Editing a nanobody against a Roseobacteraceae monooxygenase

An arginine, long and positively charged, sits near the end of a beta strand in the antibiotic biosynthesis monooxygenase from Roseobacteraceae. That strand is where our nanobody is modelled to bind. All structures and outcomes here are computer predictions, and none has been measured.

The target sequence: MHAVTVTFRARPNDATRFLAAIQRNAALSLLREPGCKRFDVCVAPDDPATVFLYELYVDEDAFELHKTTAHFKAFDAETRDWVTEKTVSRFTLTPQAEDVA

The starting nanobody: QVQLQESGGGLVQAGGSLRLSCAASRSISRIKAMNWYRQPPGMQRELVATIASRGSIKYADSVKGRFTISRDRARNTVYLQMNSLKPEDTGVYYCNALVYHGNGYIESSYWGQGTQVTVSS

The two are predicted to dock like this:
């Protein structure tokens, strides 16, 4: 599977509405995209303006398709002015080790 | 982590000129593009000018022939020379850097805090 992490920093005054927008985009991605298998939203314990995403897609093409969806484009347009930093990192998810007997 | 700082904004009469600067707090090892955006009052942020890592340049139609983007690689600074300013150029101007890391597997986007440009008629 194709794994994507995203770290955002938002303006402090926009942190609450930014988190709400991310949560909506996460929910719509899972609901509307068969290729989106996981979309975790994490907030830094001491900084509500720092948000970490862990996303899983069936392959890289599914992630590229995610970026063309109406819900992603709406999220991007709504939040563009609130974000000061965004880092997107791409990985291949390795098989999980089996439980030891 | 890169911090961008804009400077050079201010109040100017229509027909006047301003030069904006955007300095990076540290060396950016792999840039994809440096951009200027502006946010007019009550509107969303819009792209004004782009300079790509290989030097290709693009402008918004509304500023072509009046604005010039340039880069000083030694100082990690990008400039926006704004000539023949109009009241509709009024807004907060933001510098943006798109940077690649990890042989292209990591992409980062950084924004400055903005500098106000006000063009009076």
């Amino acid at each position: 599977m194709h794994a994507v992490t995203v770290t955002f920093r938002a303006r402090p005054n926009d942190a609450t509405r930014f988190l709400a927008a991310i949560q909506r985009n996460a929910a719509l991605s899972l609901l509307r995209e068969p290729g989106c298998k996981r979309f975790d939203v994490c907030v830094a314990p001491d900084d509500p303006a720092t948000v970490f995403l862990y996303e899983l897609y069936v392959d890289e093409d599914a992630f590229e398709l995610h970026k063309t969806t109406a819900h992603f484009k709406a999220f991007d347009a709504e939040t563009r002015d609130w974000v000061t930093e965004k880092t997107v990192s791409r990985f291949t998810l390795t098989p999980q080790a089996e439980d030891v007997a | 982590q890169v911090q961008l700082q804009e400077s050079g904004g201010g109040l100017v009469q229509a027909g006047g000129s301003l030069r904006l600067s955007c300095a990076a707090s540290r060396s950016i090892s792999r840039i994809k593009a440096m951009n200027w955006y502006r946010q007019p009052p009550g509107m969303q942020r819009e792209l004004v000018a782009t300079i790509a890592s290989r030097g290709s340049i693009k402008y918004a139609d509304s500023v072509k022939g009046r604005f010039t983007i340039s880069r000083d690689r030694a100082r990690n600074t990008v400039y926006l020379q704004m000539n023949s300013l109009k009241p509709e150029d009024t807004g907060v101007y933001y510098c943006n850097a798109l940077v690649y890391h990890g042989n292209g597997y990591i992409e980062s986007s950084y924004w400055g805090q903005g500098t106000q440009v006000t063009v009076s008629s």

Numbering is sequential along each chain, with no antibody scheme. The nanobody's third binding loop, CDR3, lies alongside the strand: its Tyr105, Glu107 and Ser109, followed by framework Trp111, form backbone hydrogen bonds with target Arg90, Val88, Lys86 and Thr84, respectively. Each candidate edits the parent, the best nanobody so far.

What does Glu107→Pro/Tyr110→His do? Glu107 pairs with target Val88, and Tyr110 rests against target Glu85.

Result: The calculation strongly disfavors it, and no reliable pose emerges. Proline lacks a backbone NH and may break the pairing, though the histidine could also contribute.

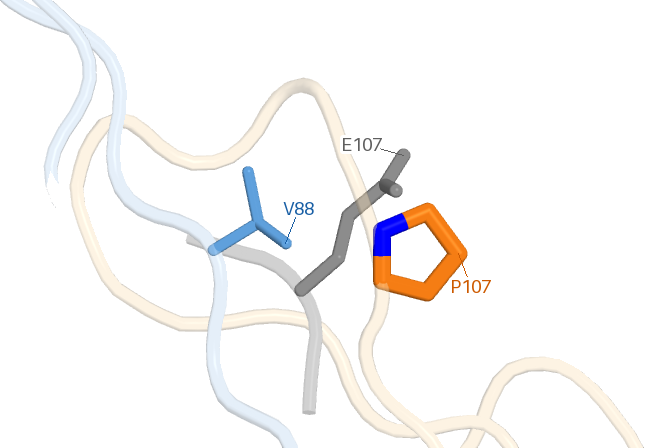
Glu107→Pro overlaid on the parent's pose near target Val88, with the old side chain gray, the new one orange and the target blue. Here and below, any dashes link polar atoms that lie close in one sampled model; the description keeps to bonds found in a majority of the models.

What about Ala33→Thr/Arg54→Ser/Tyr105→Ser/Ser109→Thr? The first two, in CDR1 and CDR2, have no lasting contacts; the others pair with target Arg90 and Lys86.

Result: Predicted binding is about unchanged, and the parent stays. Both pairings survive, plausibly because they use only main-chain atoms.

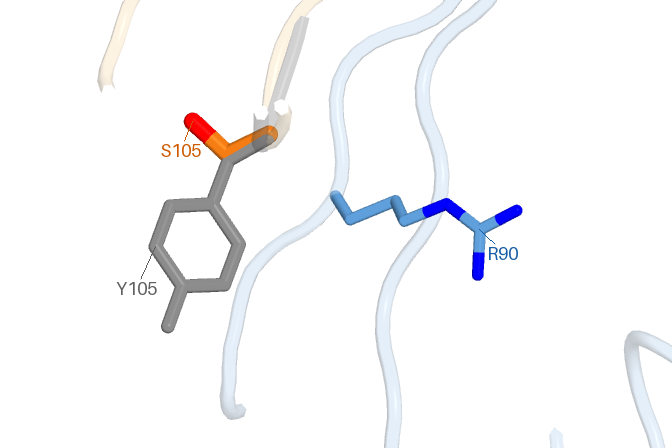
Tyr105→Ser beside target Arg90.

How does Tyr105→Ile/Ser109→Ala fare at those same two paired positions?

Result: It is expected to hurt. The pose becomes uncertain, leaving no contacts to explain why.

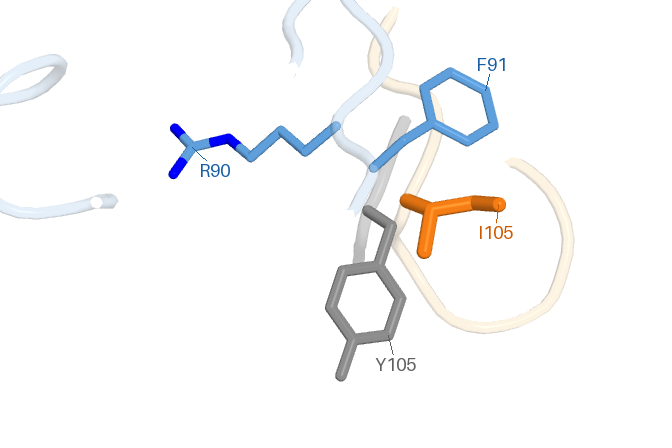
Tyr105→Ile with target Arg90 and Phe91.

What happens with Ser109→Asp/Tyr110→His, where the loop meets target Lys86 and Glu85?

Result: Binding is predicted to weaken greatly, with no dependable pose. Losing the tyrosine's broad packing surface is one possible cause.

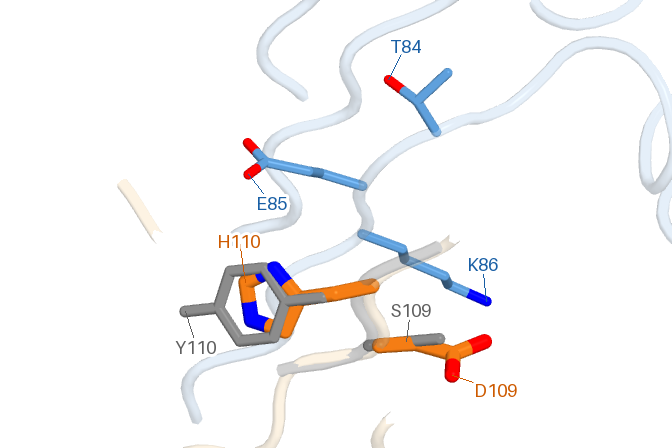
Ser109→Asp/Tyr110→His with target Thr84, Glu85 and Lys86.

And Tyr105→Asp/Ile106→Asn/Ser109→Gln/Tyr110→Lys? Ile106 only grazes target Thr87, Val88 and Ser89, while the others contact target Arg90, Lys86 and Glu85.

Result: This candidate is heavily disfavored and cannot be placed with confidence. Tyr110 is again replaced, but any of the four edits could matter.

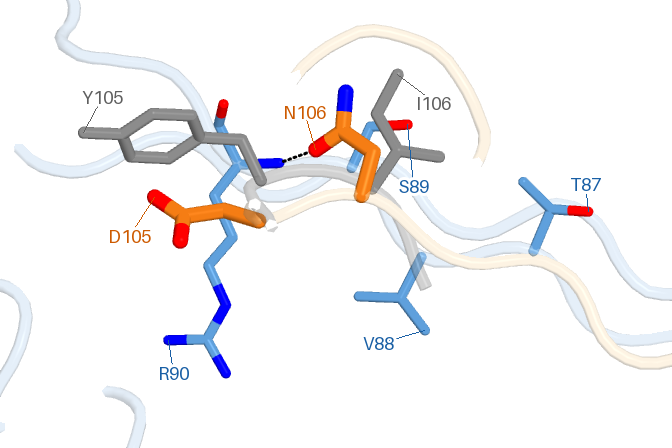
Tyr105→Asp/Ile106→Asn along target Thr87 through Arg90.

How does Tyr105→Leu/Ile106→Val/Ser109→Asp/Tyr110→Lys compare, at the same four positions along the strand?

Result: It too is expected to hurt badly, with no settled pose. Keeping positions 105 and 106 hydrophobic is apparently insufficient in this combination.

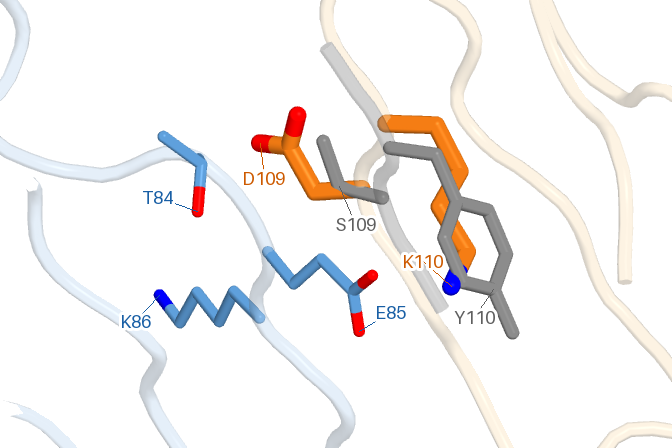
Ser109→Asp/Tyr110→Lys near target Thr84, Glu85 and Lys86.

What does Tyr105→Gln do alone? The tyrosine's backbone pairs with target Arg90.

Result: The edit is predicted to strengthen binding, and this candidate becomes the parent. Gln105 keeps the pairing and adds a hydrogen bond to the backbone of target Arg90, while binder Glu107 gains a salt bridge to that arginine. The flexible amide probably suits this polar spot better than a bulky ring.

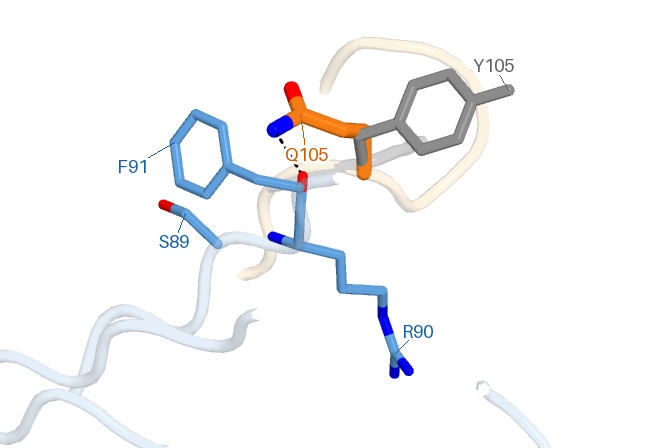
Tyr105→Gln with target Ser89, Arg90 and Phe91.

What follows from Gly104→Ile/Ile106→Leu/Glu107→Lys/Ser108→Val? Gly104's backbone and Glu107's side chain engage target Arg90, Ile106 brushes the strand, and Ser108 hydrogen-bonds to and nestles against target Thr87.

Result: The calculation strongly disfavors the set and finds no convincing pose. Lysine may repel the arginine, and valine lacks serine's bonding hydroxyl.

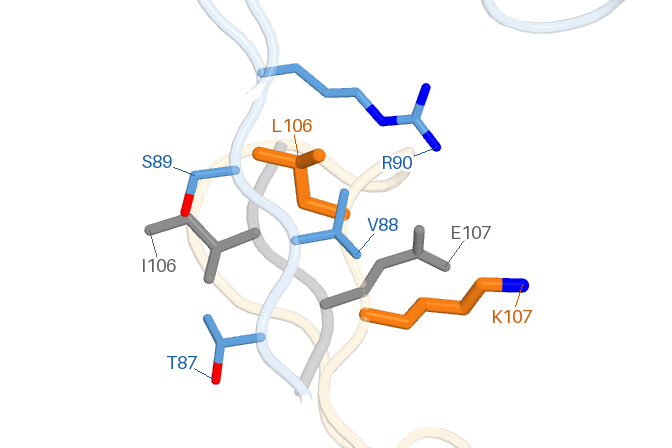
Ile106→Leu/Glu107→Lys overlaid on the parent's pose beside target Thr87 through Arg90.

What about Ile106→Leu/Glu107→Gln, which edits the lightly touching isoleucine and the salt-bridging glutamate?

Result: Weaker binding is predicted. Leu106 packs against target Thr87 and Gln107 keeps the backbone pairing, but the salt bridge disappears, which may outweigh the added packing.

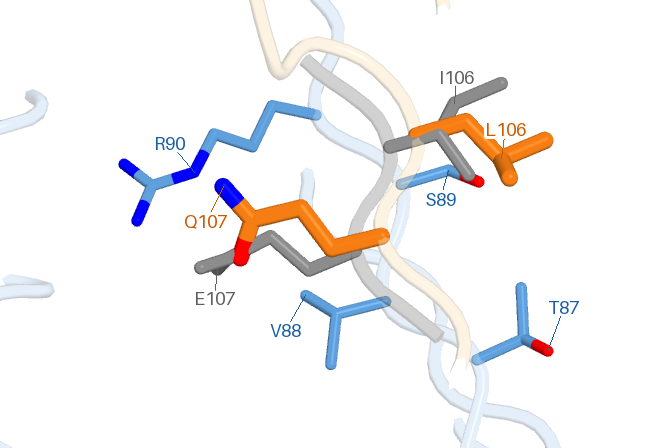
Ile106→Leu/Glu107→Gln with target Thr87 through Arg90.

How does Gln105→Tyr/Glu107→Met/Ser109→Leu/Tyr110→Leu fare? Together, the old residues contact target Arg90, Val88, Lys86 and Glu85.

Result: It is expected to hurt severely, and its placement is uncertain. Removing two polar partners of target Arg90 along with the ring at position 110 may be too costly.

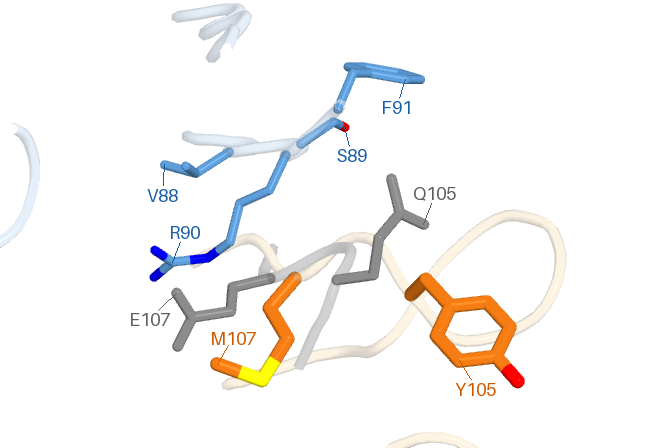
Gln105→Tyr/Glu107→Met overlaid on the parent's pose near target Val88 through Phe91.

What does Gly104→Ala/Ile106→Thr/Glu107→Met/Tyr110→His do? Gly104 and Glu107 engage target Arg90, Ile106 skims the strand, and Tyr110 leans on target Glu85.

Result: The calculation disfavors it. Thr106 gains a hydrogen bond and packing with target Ser89, Met107 stays paired, and His110 still packs. However, Ala104 loses steady contact, methionine cannot form a salt bridge, and binder Ser108 loses its bond to target Thr87. Those losses probably exceed the gain.

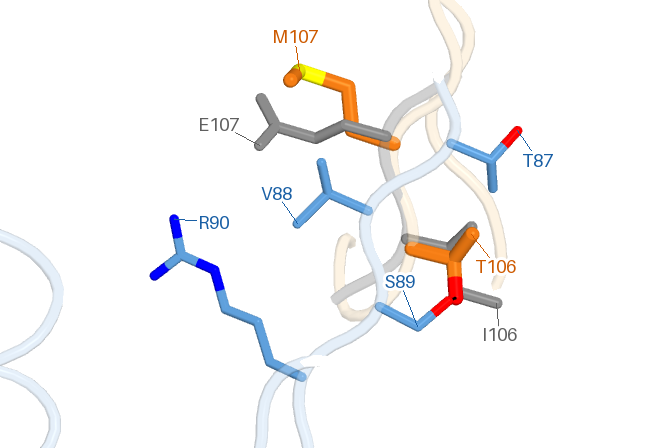
Ile106→Thr/Glu107→Met beside target Thr87 through Arg90.

What of Gly104→Tyr/Ile106→Trp? The glycine bonds to target Arg90, and the isoleucine sits loosely by the strand.

Result: Predicted binding falls sharply, without a trustworthy pose. Two large rings may crowd the strand or reshape the loop.

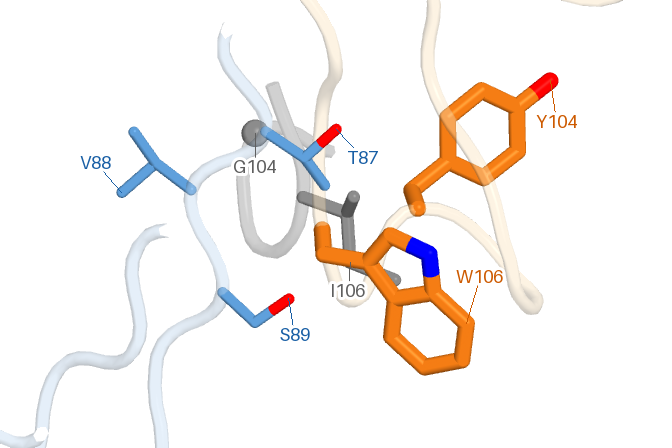
Gly104→Tyr/Ile106→Trp with target Thr87, Val88 and Ser89.

What happens with Ser108→Gly alone, at the residue that bonds to and rests on target Thr87?

Result: This single edit is strongly disfavored, and no clear pose remains. Glycine removes the hydroxyl and loosens the backbone, either of which could destabilize the pairing.

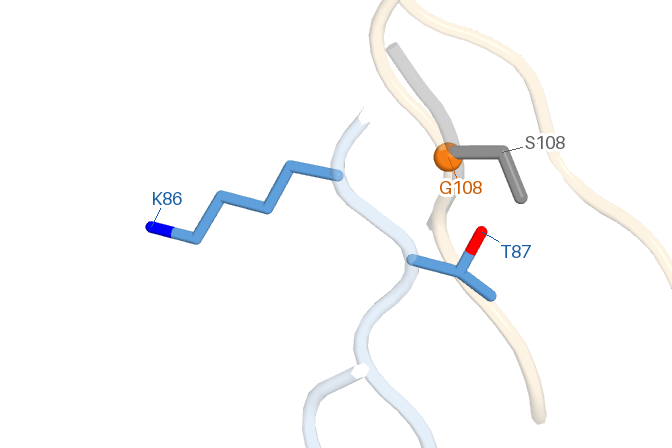
Ser108→Gly near target Lys86 and Thr87.

And Ser29→Asn/Gln105→Ser? Ser29, in CDR1, has no lasting contact, while Gln105 bonds to target Arg90 through both backbone and side chain.

Result: The pair is expected to hurt. Asn29 makes no steady contact and Ser105 keeps only the backbone pairing, perhaps being too short for more. Binder Glu107 also loses its salt bridge, and binder Arg45 its packing against target Asp81.

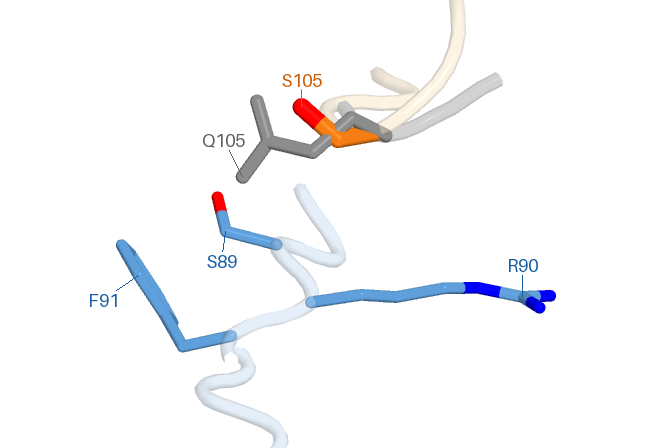
Gln105→Ser with target Ser89, Arg90 and Phe91.

How does Ile106→Thr/Ser109→Glu fare? Ile106 lightly brushes target Thr87 through Ser89, and Ser109 pairs with target Lys86.

Result: The calculation favors it, and both edits carry forward. Thr106 hydrogen-bonds to and packs against target Ser89, and Glu109 keeps the backbone pairing, although binder Glu107 loses its salt bridge. Matching one hydroxyl with another is a plausible benefit, but neither edit is tested alone.

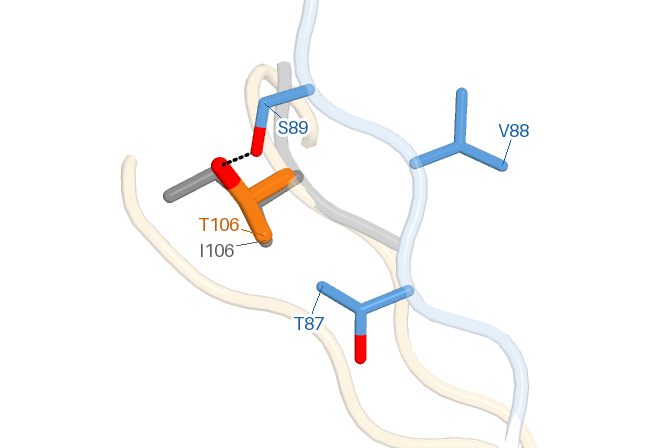
Ile106→Thr beside target Thr87, Val88 and Ser89.

What does Ser56→Gly do at a CDR2 position without steady target contact?

Result: Predicted binding stays about level, so the parent is kept. The glycine finds no partner either.

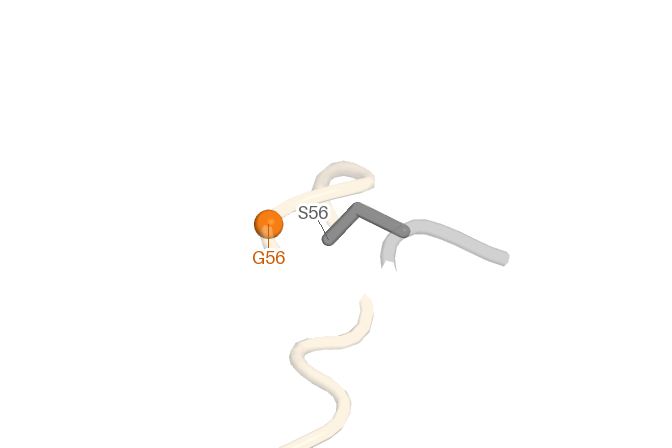
Ser56→Gly, with no target residue close enough to draw.

What about Arg30→Ser/Arg54→Gly/Tyr100→Ile/Asn103→Gly? These residues span all three CDRs, and none consistently touches the target.

Result: The set is predicted to strengthen binding and is kept. The new residues make no steady contacts either. Elsewhere, binder Ser108 gains packing against target Thr87, binder Thr106 loses packing against target Ser89, and binder Gly112 loses a backbone hydrogen bond to target Arg11. These shifts do not explain the gain.

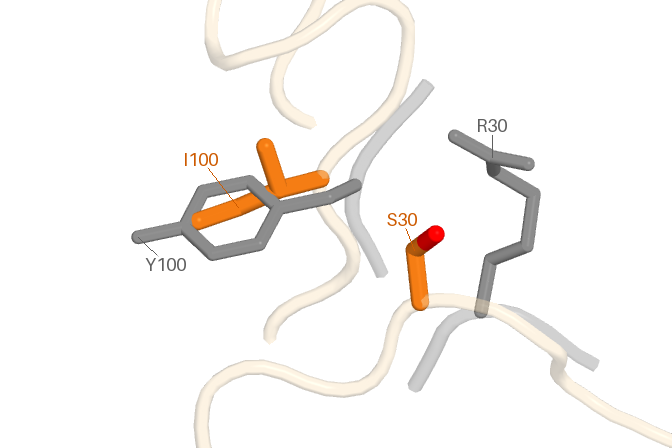
Arg30→Ser/Tyr100→Ile, with no target residue within drawing range.

That candidate is the best overall, strongly favored over the start and with a confidently predicted interface. It carries Arg30→Ser/Arg54→Gly/Tyr100→Ile/Asn103→Gly/Tyr105→Gln/Ile106→Thr/Ser109→Glu.

Its sequence: QVQLQESGGGLVQAGGSLRLSCAASRSISSIKAMNWYRQPPGMQRELVATIASGGSIKYADSVKGRFTISRDRARNTVYLQMNSLKPEDTGVYYCNALVIHGGGQTESEYWGQGTQVTVSS

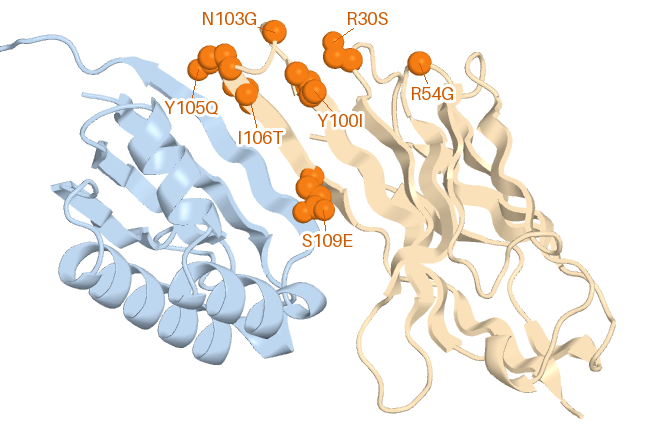
The final complex, with the target pale blue, the nanobody pale orange and side chains that differ from the start as orange spheres.

The predictions favor a binder that pairs its backbone with the target strand through positions 105, 107, 109 and 111, then adds polar side chains. Glutamine at 105 reaches the backbone of target Arg90, while small hydroxyl residues, Thr106 and Ser108, meet target Ser89 and Thr87. The binder's aromatic Tyr110 and Trp111 cover target Glu85 and Thr84. In its framework, Gln39 and Arg45 engage target Asp81, and Gln1 bonds to target Glu85.

They also favor keeping binder Glu107, though its salt bridge is not essential, and they accept serine, threonine or glutamate at 109. The clearest thing to avoid is glycine at 108. Every candidate that replaces binder Gly104, Glu107 or Tyr110 is also disfavored, but those edits always come in combinations, so their individual costs remain uncertain.